Biochemist: The target is a bacterial anti-sigma factor antagonist, and the binder is a nanobody.

Target: MEHETREVGPVSVVSLRGEVDLEHSPVARDVLLRCVRAGRHLAVDLSGVSYIDSSGIASLVEAFQESRKRGTRFSLAAVSPTAMRVFELARLDRVFTIHDRLEDALADGA

Starting nanobody: QVQLQESGGGLVQAGGSLRLSCAASGNLSSTEILGWYRQAPGKEREFVAAIIGDWFPNYADSVKGRFTISRDNAKNTVYLQMNSLKPEDTAVYYCASIVRDYWGQGTQVTVSS

Where is the site?

Structural biologist: Mainly on two helical stretches of the target, S54 to Q65 and V86 to A90, plus neighboring loops. Numbering runs sequentially along each chain, with no antibody scheme. Every structure and outcome here is a computed prediction, not a laboratory measurement.

Biochemist: Call the best design so far the baseline. Does E32Y, in CDR1, bring stronger binding than the starting one?

Structural biologist: No, predicted binding weakens greatly. E32 only grazes target S54, yet with tyrosine the nanobody has no reliable placement. That faint contact doesn't explain the drop.

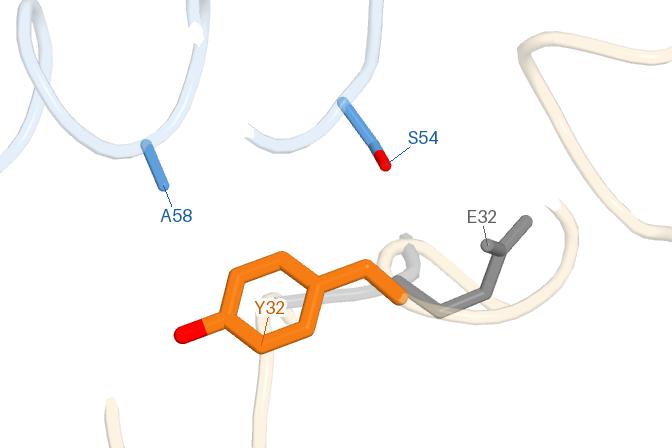
E32Y near target S54 and A58, with the old side chain gray, the new one orange and target residues blue. The close-ups each come from a single predicted structure, whose polar contacts are dashed; the text follows the consensus of the predictions, so the two can differ.

Biochemist: Does V99I, in CDR3, make a better binder?

Structural biologist: No, it is predicted to be no different. The side chain trades target S54 for V86, while binder I33 takes over from I98 against target A90. The exchanges seem to cancel.

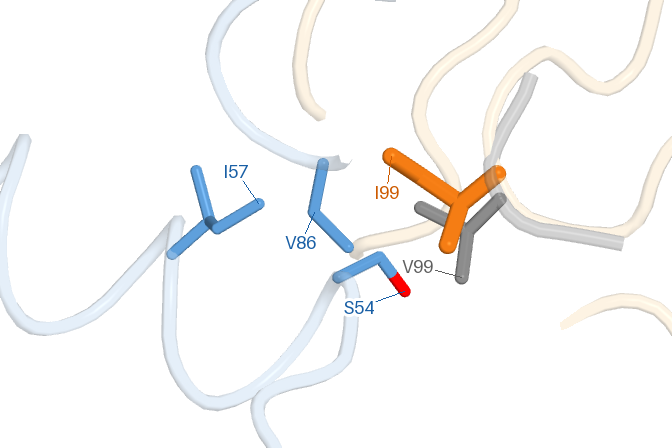
V99I with target S54, I57 and V86.

Biochemist: With N58S, in CDR2, is the variant stronger or weaker?

Structural biologist: Weaker, as modelled. N58 hydrogen-bonds to the backbone of target A90 and R91. Serine may be too short to reach there, and no dependable pose emerges.

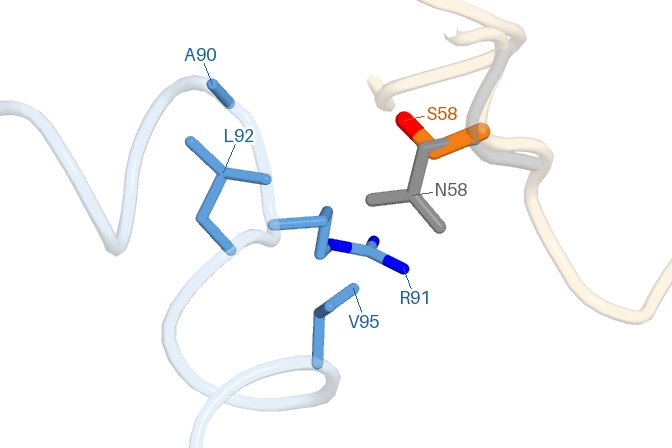
N58S with target A90, R91, L92 and V95.

Biochemist: Do I52Y, N58H and I98V together strengthen binding?

Structural biologist: No, computed binding falls sharply, and the placement becomes uncertain. Besides disturbing N58, this changes I52, which rests on target A58, V61 and L92, and I98, which rests on target L89 and A90. No single substitution can be blamed.

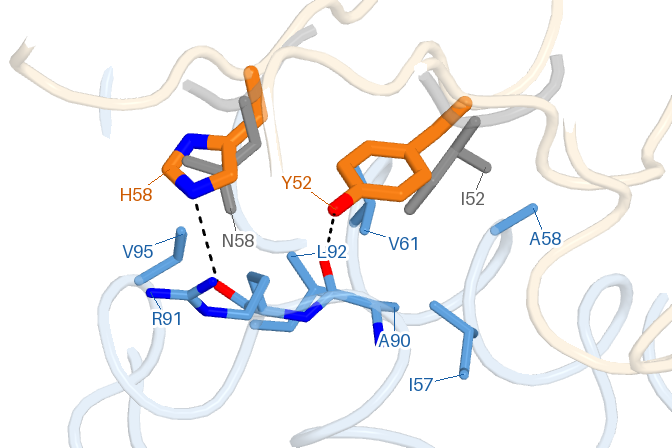
I52Y and N58H with target A58, V61, A90, R91 and L92.

Biochemist: Does F56K, in CDR2, improve the binder?

Structural biologist: No, the prediction is far worse, with no settled pose. F56 lies against target V61, F64, Q65 and V95. That patch is mostly nonpolar, so burying a charge there is probably costly.

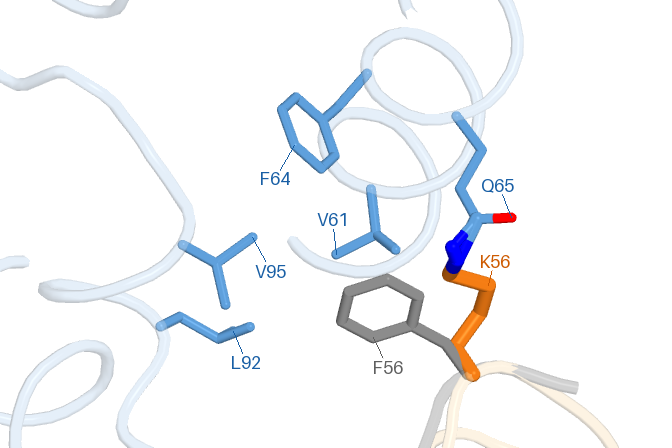
F56K with target V61, F64, Q65 and V95.

Biochemist: Would you call T31S, in CDR1, stronger or weaker?

Structural biologist: Neither; predicted binding is comparable. Threonine's packing on target A58 gives way to a hydrogen bond with target S55, and binder F56 loses target V95. It looks like an even trade.

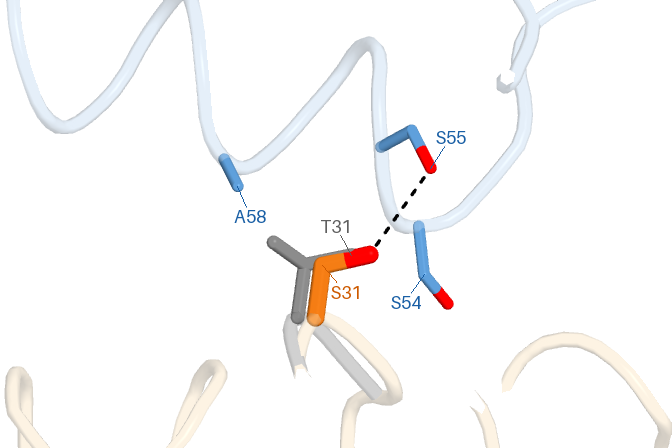
T31S with target S54, S55 and A58.

Biochemist: Does W55D, in CDR2, tighten binding?

Structural biologist: No, it matches the baseline in the prediction. Tryptophan covers target V61, E62 and Q65, whereas aspartate just brushes Q65, and binder I98 loses target A90. Apparently the large ring contributes less than its contacts suggest.

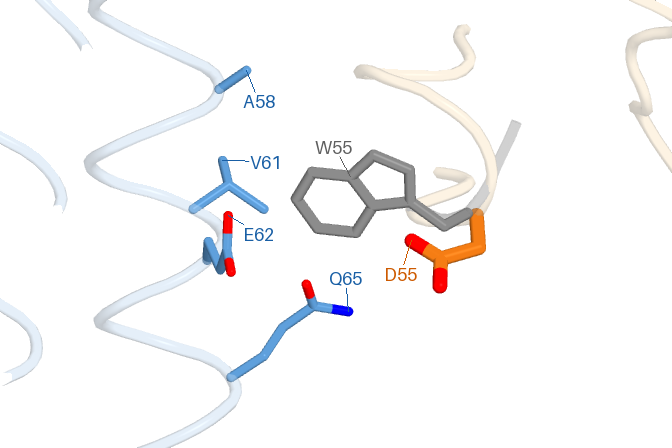
W55D with target V61, E62 and Q65.

Biochemist: Does G53L, also in CDR2, make a better binder?

Structural biologist: Yes, it is predicted to, and it becomes the baseline. Glycine has no lasting contact, while leucine reaches target A58 and E62, probably covering unused helix surface. Binder T31 gains a backbone hydrogen bond to target S54 and packing on S55, although binder F56 leaves target Q65.

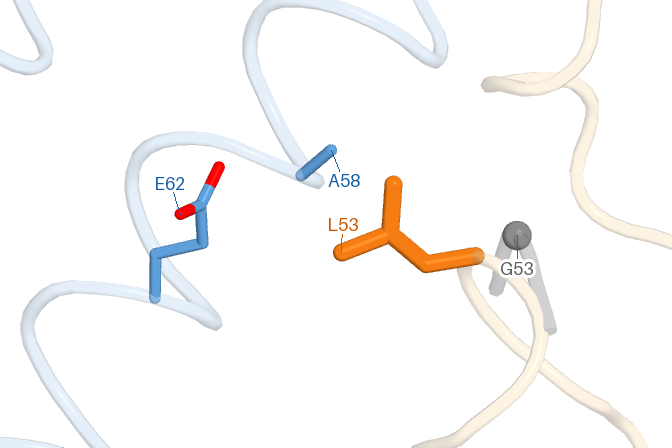
G53L with target A58 and E62.

Biochemist: From there, is L53V stronger or weaker?

Structural biologist: Weaker, by the prediction. Valine loses target E62 and hardly meets A58, though binder F56 recovers target Q65. The shorter side chain seems unable to span the gap.

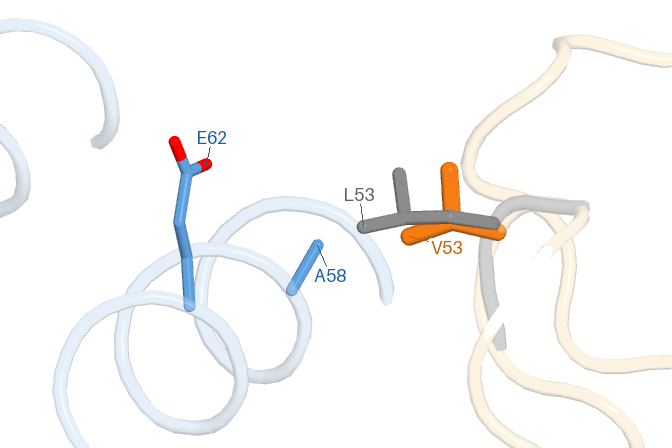
L53V with target A58 and E62.

Biochemist: Do E32W, L53H and F56Y bring stronger binding?

Structural biologist: No, modelled binding is much weaker, without a trustworthy pose. The variant adds bulk near target S54, replaces the leucine on target A58 and E62, and gives the ring on target V61, F64 and V95 a hydroxyl. Any of these could be responsible.

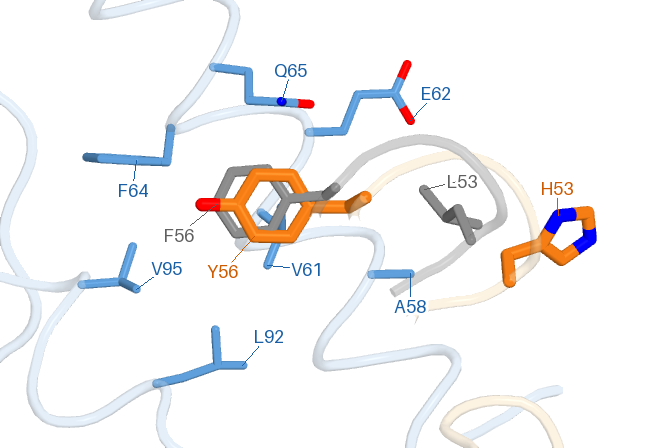
F56Y and L53H with target A58, V61, E62, F64 and V95.

Biochemist: Do L28I, T31N and L53I improve the binder?

Structural biologist: No, it is predicted to be worse. Binder position 28 makes no stable contact either way. N31 hydrogen-bonds to target S55 but lacks threonine's backbone bond to S54, and I53 keeps target A58 but misses E62. Binder F56 regains target Q65, and binder D61 forms a salt bridge with target R94. The lost reach at 53 echoes valine, though it isn't isolated here.

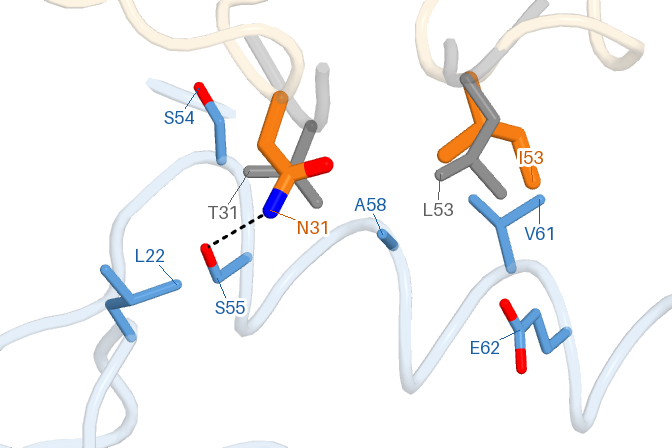
T31N and L53I with target S54, S55, A58 and E62.

Biochemist: With T31H, L53K and P57T, stronger or weaker?

Structural biologist: Weaker, as computed. H31 lies on target S55 and A58 without the backbone bond to S54. K53 keeps target A58 and forms a salt bridge with E62, binder F56 gains target L92, and binder position 57 stays out of contact. An attractive charge pair evidently doesn't guarantee a net gain.

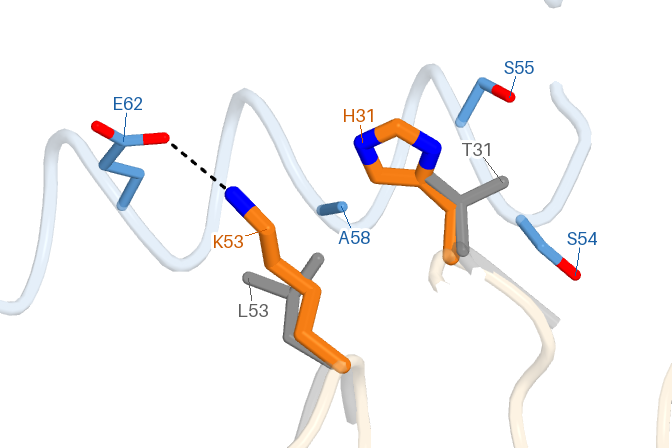
T31H and L53K with target S54, S55, A58 and E62.

Biochemist: Do T31N, A50L and V99I strengthen binding?

Structural biologist: Yes, predicted binding is far stronger, and all three enter the baseline. In CDR2, A50 scarcely reaches target A90, whereas leucine packs against A90 and R91. N31 keeps the backbone bond to target S54 and adds A58, while I99 picks up target L89. Binder I52 gains target I57, and binder N58 packs on target R91. Binder Y37 and N58 lose their bonds to the backbone of target L89 and A90, respectively, and binder F47 leaves A90.

Filling space at position 50 is a plausible cause, since V99I alone was neutral earlier, but the credit belongs to the trio.

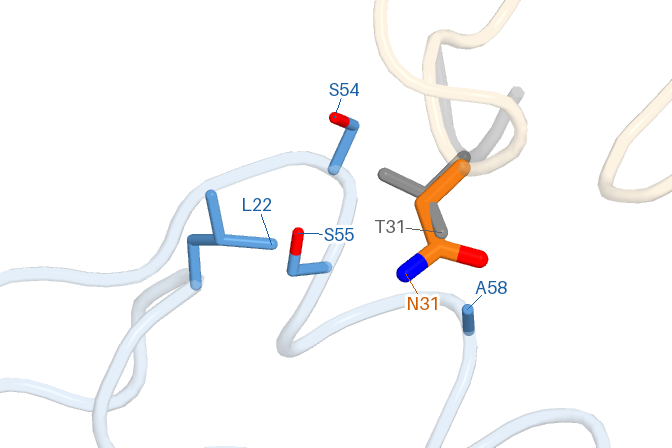
T31N with target L22, S54, S55 and A58.

Biochemist: On this baseline, does E32Y make a better binder?

Structural biologist: Yes, the prediction improves, and it is carried forward. Where glutamate skims target S54, tyrosine lies across L22, S54, S55 and A58 and makes a backbone hydrogen bond to S54. Binder S30 also bonds to S54, while binder N31 gives up S54 and S55. Binder I52 shifts from target I57 to A58. The same substitution was very damaging at the start, so the intervening changes presumably let CDR1 accommodate the ring.

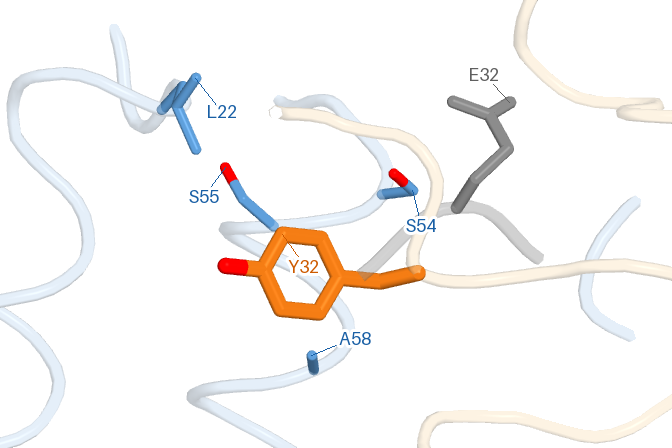
E32Y with target L22, S54, S55 and A58.

Biochemist: Is S30D, in CDR1, stronger or weaker?

Structural biologist: Neither; it is predicted to be comparable, so serine stays. The backbone bond to target S54 persists, as it can with either side chain. Aspartate adds contact with target L22, while binder I99 loses target V86.

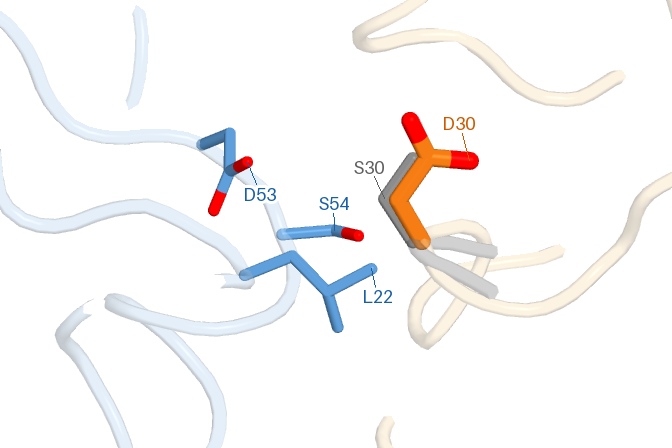
S30D with target L22, D53 and S54.

Biochemist: Does I52D bring stronger binding?

Structural biologist: No, expected binding drops steeply, and no convincing pose remains. Isoleucine sits among target A58, V61 and L92, where a carboxylate would probably shed water without finding a polar partner.

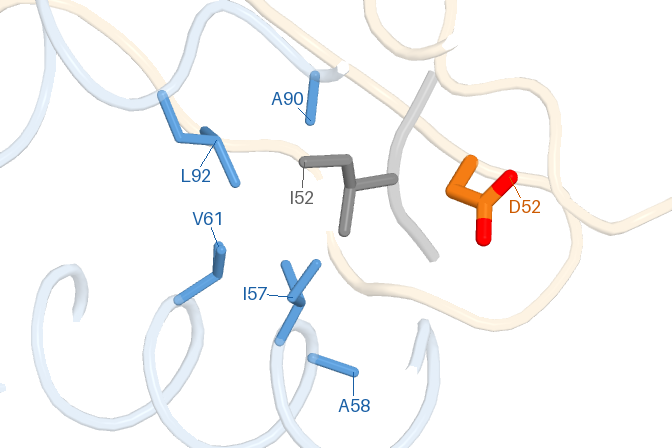
I52D with target A58, V61 and L92.

Biochemist: Do S30T, Y32I and L50V improve the binder?

Structural biologist: No, it is far worse in the prediction. T30 and I32 both lack the backbone bonds to target S54, and I32 covers only S54 and S55. V50 loses target R91 and barely meets A90. Binder I52 leaves target A58, binder I33 gains A90, and binder N58 swaps packing on R91 for a bond to its backbone. Contact thins on both sides of the site, so the blame can't be divided.

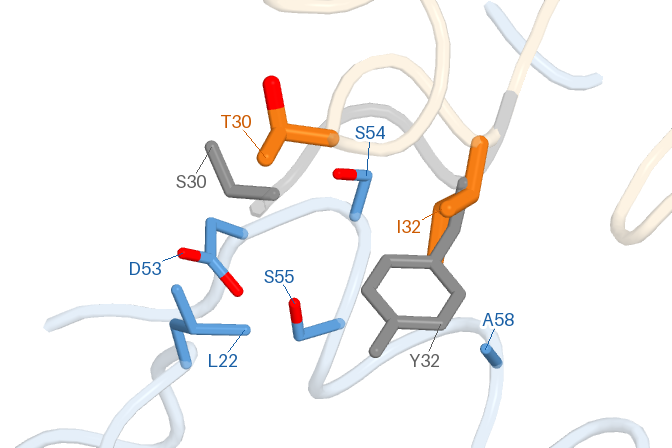
Y32I and S30T with target L22, S54, S55 and A58.

Biochemist: And with I52L, stronger or weaker?

Structural biologist: Much weaker, as modelled. Leucine keeps target V61 and L92 but loses A58. Binder Y32 loses its backbone bond to target S54, binder I99 moves from target L89 to S54, and binder N58 bonds to the backbone of target R91. The two side chains are isomers, so branching seems to matter, perhaps by setting how neighboring loops sit.

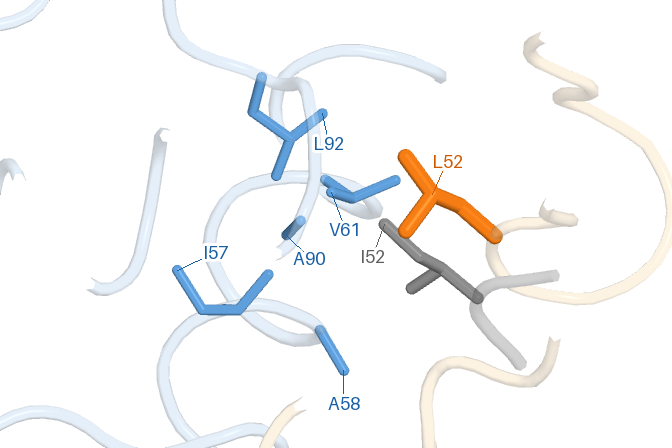
I52L with target A58, V61 and L92.

Biochemist: Which design is best overall?

Structural biologist: The one carrying T31N, E32Y, A50L, G53L and V99I. It is predicted to bind far better than the start, with a confidently modelled interface.

Final nanobody: QVQLQESGGGLVQAGGSLRLSCAASGNLSSNYILGWYRQAPGKEREFVALIILDWFPNYADSVKGRFTISRDNAKNTVYLQMNSLKPEDTAVYYCASIIRDYWGQGTQVTVSS

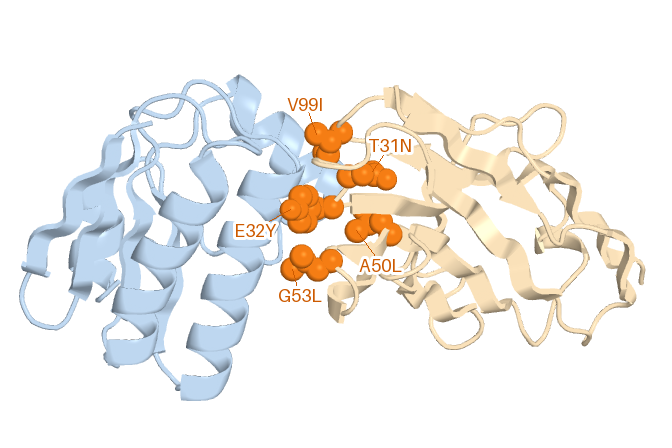
The final complex, with the target pale blue, the binder pale orange and side chains that differ from the start as orange spheres.

Biochemist: So what does this target want from a binder?

Structural biologist: The predictions favor closely fitted nonpolar side chains in CDR2: isoleucine at 52 against target A58, V61 and L92, phenylalanine at 56 against V61 and F64, and leucine at 53 reaching A58 and E62. They also favor tyrosine at 32, once the other substitutions are present, with CDR1 backbone bonds to target S54. Around target V86 to R91, the best design uses binder L50, N58, I98 and I99, though their separate contributions are less certain.

Binder positions 30, 31 and 55 each tolerate a small polar replacement in the setting tried. The predictions disfavor charge at 52 or 56, even leucine at 52, valine at 53 and serine at 58. And because one substitution can give opposite results on different baselines, each needs judging alongside its neighbors.